The target is a VapC family toxin from a type II toxin-antitoxin system of an Acidobacteriota bacterium; the chain shown may be just one domain of the protein.

Target sequence: MRISSIVLYEWLRGPRTAGELRVQEDLFPREHAVPFDPEAAAEAAALYTRLPRPRGRDLDLAVAACALVDEAALWTLNPKDFSDVPGLELA

Starting binder, a 94-residue minibinder: SSAEIKKELAELDALADKVKNASASKAVSLQEKALKTIEKIIDMILSDRDQLHLMPDAMFLAARIFDNEKVSPSVYASRISRLKSLFDKLPGLQ

In silico complex, binder last:
């Protein structure tokens, strides 16, 4: 299992203790997080313009874009929120 | 089932409390039990994907359990390596 840099942001912002952050970093090194890079940003923008009712979904679309660019299935707590994303495999 | 995974999560929560105040040898033993409990949770999630929403709870409890200063660096590294192997059973991206 890998994480996107969007999920990494959510973990790091907390609340977390320094010890919890250390263990999380050792389990999922930040340098191995799938980045929200320019290709993912372009994909997220394409999703935003293509999907109905994109407002309020910026982080979800960024996560979906990371998965699409990486050609990975997405593990999510809210699979219904991603059911309208074309080409996205839900794990 | 959801009830079975929640039972194992309660086990992890109890282990986190016990590890906090344990001696070094006791902490190592409790962490071993936690690894087995986490493996059960992951195996149940793999067989029942509707329960994936419980995975963050297991990840946060693992962080509490394995953040223990009484455990030597070599034991800590071994525990982290085993945890990585368990989490790698879950395919894809979160």
């Amino acid at each position: 299992m890998r994480i996107s840099s969007i999920v990494l942001y959510e973990w790091l912002r907390g609340p977390r203790t320094a010890g919890e952050l250390r263990v999380q970093e050792d389990l999922f090194p930040r340098e191995h997080a799938v980045p929200f890079d320019p290709e993912a940003a372009a994909e997220a923008a394409a999703l935003y313009t293509r999907l109905p009712r994109p407002r309020g979904r910026d982080l979800d679309l960024a996560v979906a874009a990371c998965a699409l660019v990486d050609e990975a299935a997405l593990w999510t707590l809210n699979p219904k929120d991603f059911s309208d994303v074309p080409g996205l495999e839900l794990a | 089932s959801s009830a079975e995974i929640k039972k194992e999560l309660a086990e992890l929560d109890a282990l986190a409390d016990k590890v906090k105040n344990a001696s070094a040898s006791k902490a190592v033993s409790l962490q071993e039990k936690a690894l087995k409990t986490i493996e059960k949770i992951i195996d149940m999630i793999l067989s029942d994907r509707d329960q994936l929403h419980l995975m963050p709870d297991a990840m946060f409890l693992a962080a509490r359990i394995f953040d223990n200063e009484k455990v030597s660096p070599s034991v800590y590294a071994s525990r982290i390596s085993r945890l990585k192997s368990l989490f790698d059973k879950l395919p894809g991206l979160q």

The site has two parts. One is a helical face running from target G19 to L27, flanked by W11 and F28. The other is formed by loops, chiefly target M1 to S4 and A72 to L77. The binder's third and fourth helices lie against the helical face, while its C-terminal tail and the loop before helix 3 meet the target's loops.

All structures and binding changes described here come from a computer model that judges predicted interfaces, and none is measured. Each trial alters the parent, meaning the best design so far, and replacements always refer to the binder.

## Trial 1: Position 73

P73→N, in helix 4, is predicted to be neutral. The proline has no steady contact with the target, so there is little to lose, although the variant's binding pose is uncertain. The starting design remains the parent.

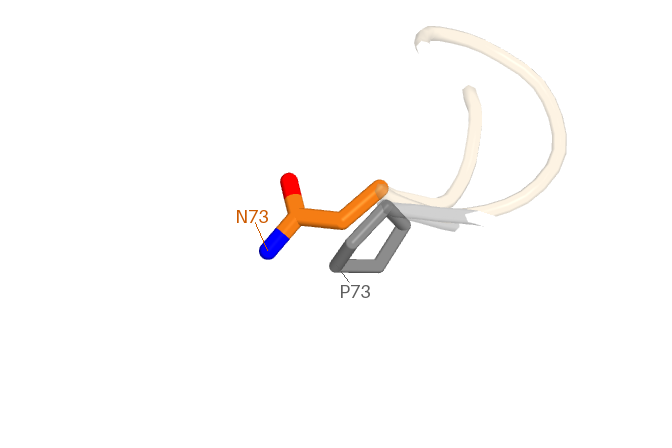
P73→N, with no target residue near enough to draw; in the close-ups, old side chains are gray, new ones orange and target residues blue. Only one of the repeated predictions is pictured each time, with dashes for its possible hydrogen bonds; the text goes by what most predictions agree on, which may be fewer bonds.

## Trial 2: Positions 59, 60 and 88

M59→R/F60→I/D88→E is predicted to stabilize the complex. In helix 3, M59 lies against target M1, W11 and F28, of which arginine keeps only F28. F60 rests on target R16, whereas isoleucine just grazes W11. Position 88, in helix 4, brushes target M1 with either acid. These thinner contacts do not explain the gain, but all three replacements pass into the new parent.

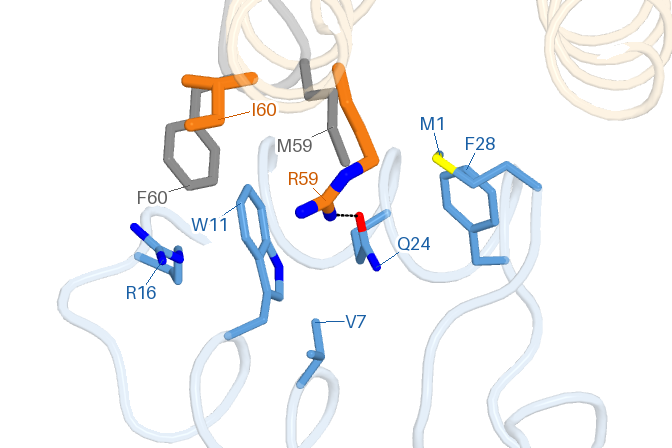
M59→R and F60→I near target W11, R16, Q24 and F28.

## Trial 3: Position 76

Y76→P is predicted to be deleterious. From helix 4, the tyrosine lies across target R22, V23 and D26 and hydrogen-bonds to D26. Proline has neither the reach nor the hydroxyl and can distort a helix, which may be why no reliable pose emerges. The parent keeps Y76.

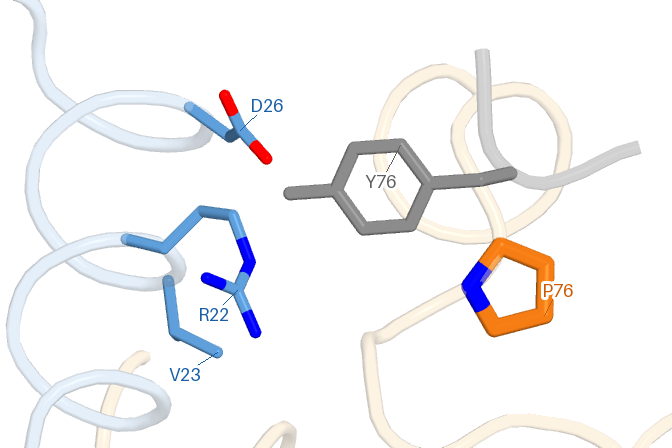
Y76→P beside target R22, V23 and D26.

## Trial 4: Positions 59, 87, 88 and 94

With R59→M/F87→I/E88→D/Q94→E, predicted affinity is lower. The changes at 59 and 88 undo part of trial 2. Isoleucine removes the helix 4 ring that covers target L27 and F28, and glutamate adds charge to the tail's last residue, whose backbone pairs with target R2 and S4. The variant cannot be placed with confidence, no single cause can be identified, and the parent stands.

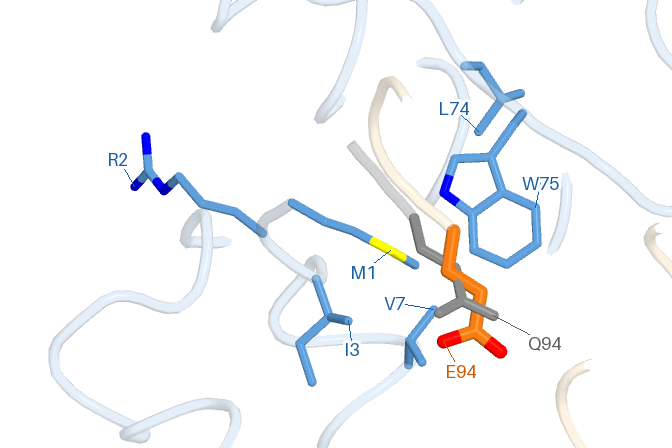
Q94→E near target M1, R2, I3 and W75.

## Trial 5: Positions 76, 84 and 87

Y76→K/K84→H/F87→M is predicted to destabilize the complex greatly. All three lie in helix 4, where Y76 bonds to target D26, K84 leans on L27, and F87 covers L27 and F28. Exchanging two broad rings for flexible chains plausibly loosens this face, though the resulting pose is doubtful. The variant is set aside.

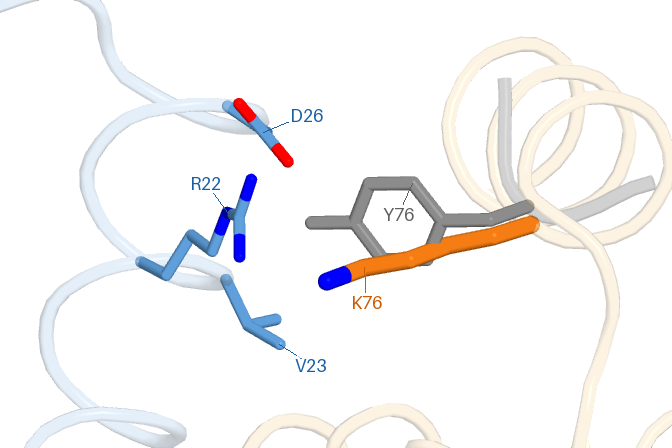
Y76→K opposite target R22, V23 and D26.

## Trial 6: Positions 64, 76 and 80

For R64→F/Y76→A/I80→Y, predicted affinity is far lower. R64, in helix 3, only skims target E20. Alanine strips away the ring and hydroxyl at 76, and tyrosine brings extra bulk to the spot where I80 meets target D26 and L27. A tyrosine one turn along the helix does not appear to stand in for Y76, although there is no dependable pose to inspect. The parent is unchanged.

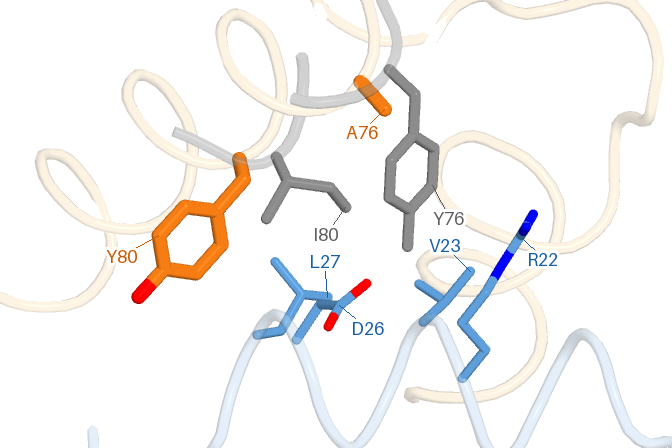
I80→Y and Y76→A, laid onto the parent's pose, with target R22, V23, D26 and L27.

## Trial 7: Positions 62, 80 and 87

A62→K/I80→V/F87→L is predicted to be strongly deleterious. Lysine puts a long, charged chain in helix 3, where alanine scarcely reaches target V23. The other two replacements shrink side chains that rest on target L27. Crowding or lost nonpolar cover could be responsible, but the binding geometry is unresolved. The variant is dropped.

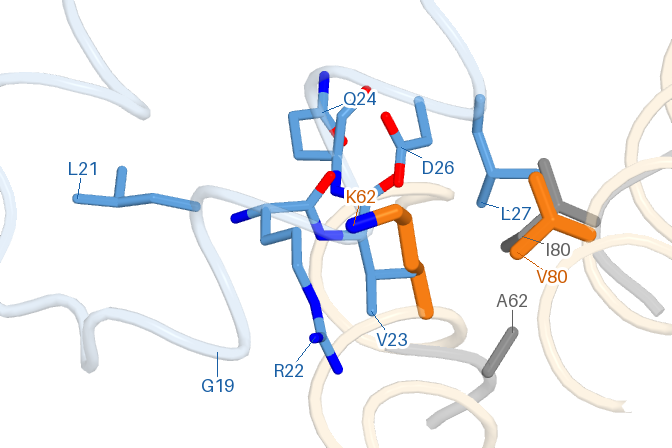
I80→V and A62→K, superimposed on the parent's pose, near target V23, D26 and L27.

## Trial 8: Positions 52, 62, 63 and 90

L52→N/A62→V/A63→Y/L90→E is predicted to destabilize the complex. Both leucines lie in loops and contact target W75, with L52 also reaching A91 and L90 reaching M1. Polar replacements probably suit these nonpolar partners poorly. The helix 3 alanines near target V23 grow at the same time, and without a trustworthy pose the effects cannot be separated. None is retained.

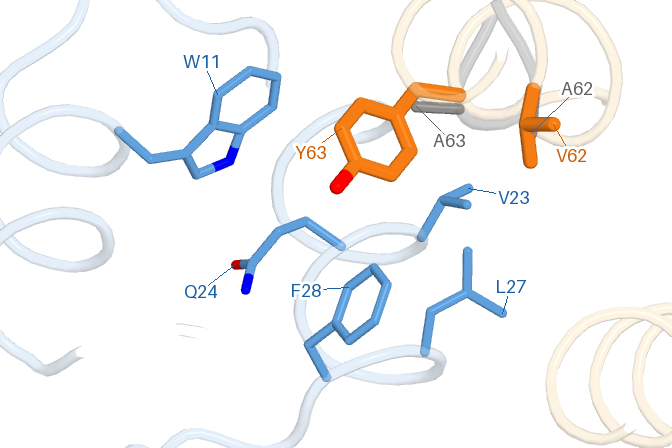
A63→Y and A62→V facing target W11, V23, Q24, L27 and F28.

## Trial 9: Position 84

K84→I alone lowers predicted affinity sharply. The helix 4 lysine rests on target L27, which might seem to invite a hydrophobic residue, yet the variant finds no convincing pose. Lysine's flexibility, or its charge near target D26, may matter, but its one observed partner does not account for so large a loss. K84 stays.

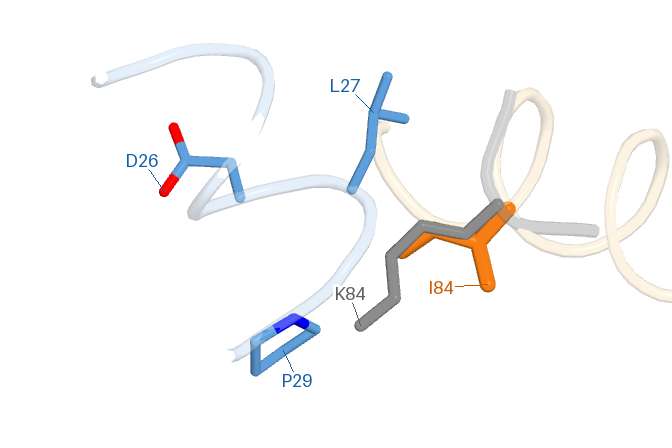
K84→I, overlaid on the parent's pose, with target D26, L27 and P29.

## Trial 10: Positions 59, 67 and 93

R59→Y/D67→N/L93→M is predicted to be highly deleterious. In helix 3, R59 contacts target F28 and D67 contacts G19. In the tail, L93 nestles among target R2, I3, S4, V34, C66 and A67, its backbone bonded to A73 and W75. Unbranched methionine may fill this pocket less well, but the pose is uncertain and either of the other changes could be the cause. The parent is kept.

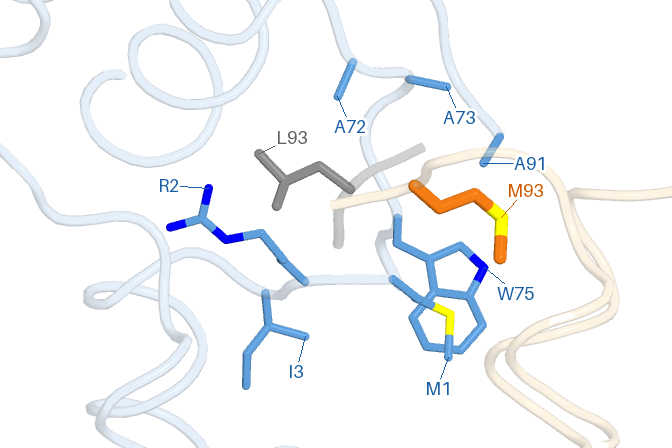
L93→M near target R2, I3, A72, A73 and W75.

## Trial 11: Positions 63 and 93

Predicted affinity is higher with A63→I/L93→I. Alanine 63 reaches only target V23, while isoleucine also spans W11, E20 and Q24, apparently filling spare room beneath helix 3. I93 gives up target I3 and S4 but retains the rest of the pocket and its backbone bonds. Elsewhere, binder P56 gains target W75 and T76, and binder F87 slips off L27. The added packing at 63 is an attractive explanation, though it is not tested alone. Both isoleucines are carried forward.

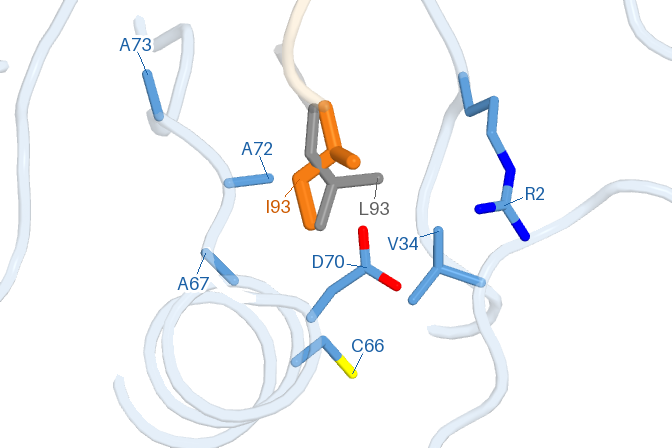
L93→I among target R2, V34, C66, A67, D70, A72 and A73.

## Trial 12: Position 67

D67→A is predicted to be beneficial. Alanine keeps the contact with target G19 and adds E20, while binder F66 settles onto target V23 and binder H53 gains a backbone bond to target A91. Removing a negative charge beside E20 probably relieves repulsion. Asparagine also removes it in trial 10, but there the accompanying changes obscure its effect. A67 joins the parent.

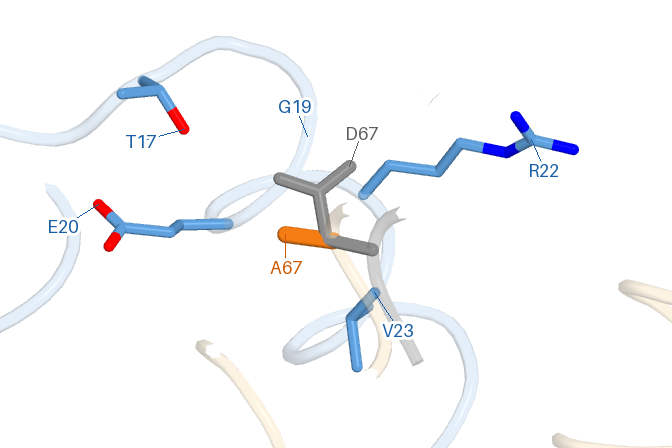
D67→A beside target G19, E20 and V23.

## Trial 13: Positions 14, 60, 80 and 92

A14→S/I60→M/I80→V/G92→I is predicted to stabilize the complex. Position 14, in helix 1, makes no steady contact either way. I60 by now merely grazes target L77, whereas methionine lies against W11. V80 keeps target D26 but lets go of L27, which binder F66 picks up. In the tail, I92 preserves glycine's backbone bond to target R2 and adds a side chain against M1, W75 and A91. Target W75 also trades binder L52 and P56 for M55 and D57, and the bond from binder H53 disappears.

The new nonpolar contacts at 60 and 92 plausibly supply the gain, and valine at 80, also present in trial 7, seems tolerable here. All four replacements are kept.

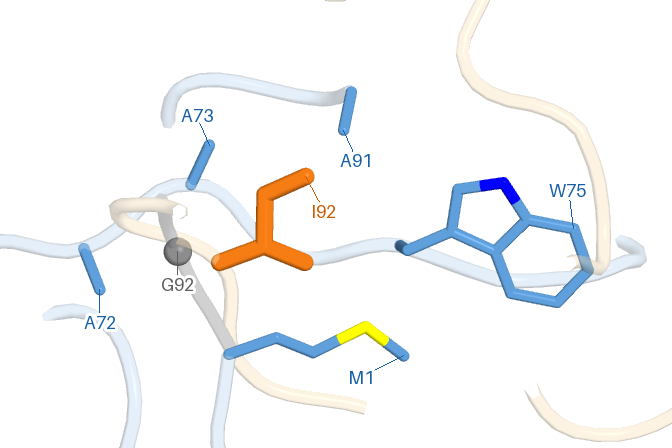
G92→I next to target M1, W75 and A91.

## Trial 14: Positions 80, 83, 87 and 92

V80→M/L83→F/F87→H/I92→E is predicted to destabilize the complex severely. Helix 4 gains bulk at 80 and 83, near target D26 and L27. Histidine makes the ring over target M1, L27 and F28 more polar, and glutamate brings a charge to the nonpolar patch under I92. Either mismatch could contribute, though the model offers no firm pose. The parent stands.

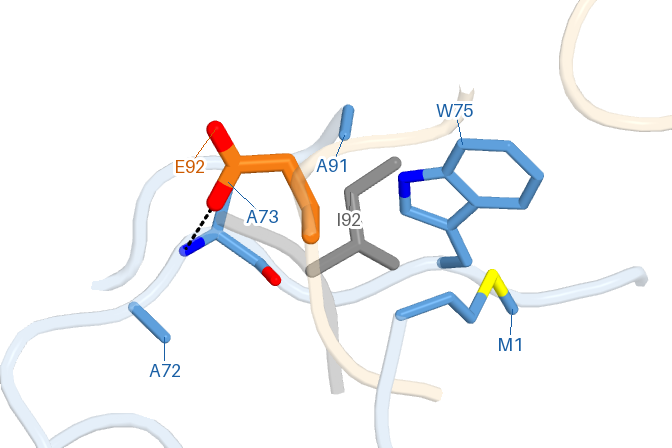
I92→E near target M1, W75 and A91.

## Trial 15: Positions 55 and 66

M55→V/F66→M lowers predicted affinity. The loop residue M55 lies on target W75 and bonds to it through its backbone, whereas valine touches M1 instead. In helix 3, M66 holds target V23 but not L27. Binder D57, M60 and K84 lose contacts too, and new ones from L52, P56 and L83 apparently fail to compensate. Neither replacement is adopted.

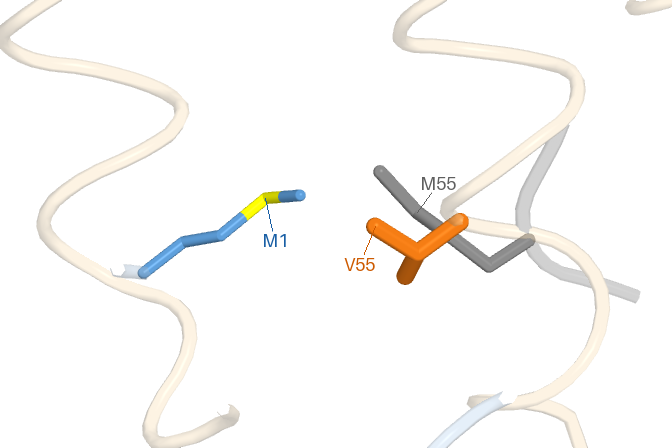
M55→V beside target M1, with the parent laid onto the variant's pose.

## Trial 16: Positions 66, 80 and 84

F66→W/V80→N/K84→V is predicted to be strongly deleterious. Tryptophan makes no steady contact where phenylalanine covers target V23 and L27. N80 only brushes target D26 and L27, although V84 adds L27 to lysine's contact with P29. Binder R49 gains a salt bridge to target E89 and R59 reaches W11, but M60 and I63 leave W11, and M55 no longer packs against W75. The lost packing seems to outweigh these gains, and the parent is retained.

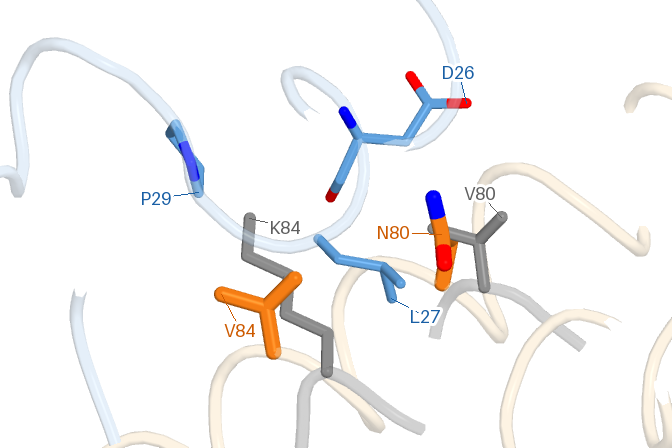
K84→V and V80→N opposite target D26, L27 and P29.

## What the target wants

The best design is that of trial 13, with a confidently modelled interface and a predicted affinity far above the starting binder's.

Final sequence: SSAEIKKELAELDSLADKVKNASASKAVSLQEKALKTIEKIIDMILSDRDQLHLMPDARMLAIRIFANEKVSPSVYASRVSRLKSLFEKLPIIQ

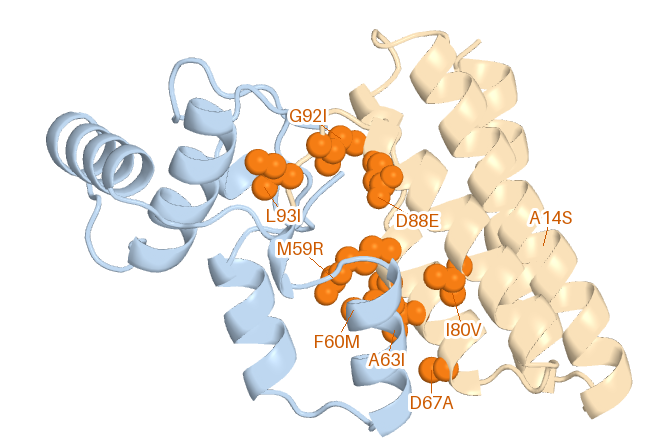
The final complex, with the target pale blue, the binder pale orange and side chains that differ from the start as orange spheres.

On helix 3, the predictions favor nonpolar side chains: M60 and I63 against target W11, F66 across target V23 and L27, and a small, uncharged A67 beside target E20. Binder R59 adds a hydrogen bond to target Q24 while resting on F28.

On helix 4, they favor tyrosine at 76, bonded to target R22 and D26, a compact aliphatic residue at 80, lysine at 84, and phenylalanine at 87 over target M1, L27 and F28.

At the target's loops, they favor a tail whose backbone pairs with target M1, R2, S4, A73 and W75. Its hydrophobic L90 and I92 cover target M1, I93 sits by target V34 and A67, and the binder's M55 joins I92 on W75.

The predictions argue against an acid at 67, proline at 76 and isoleucine at 84, each supported by a single replacement. Less certainly, because the evidence comes from combined changes, they disfavor replacing F66 or F87 and putting charge at 90 or 92.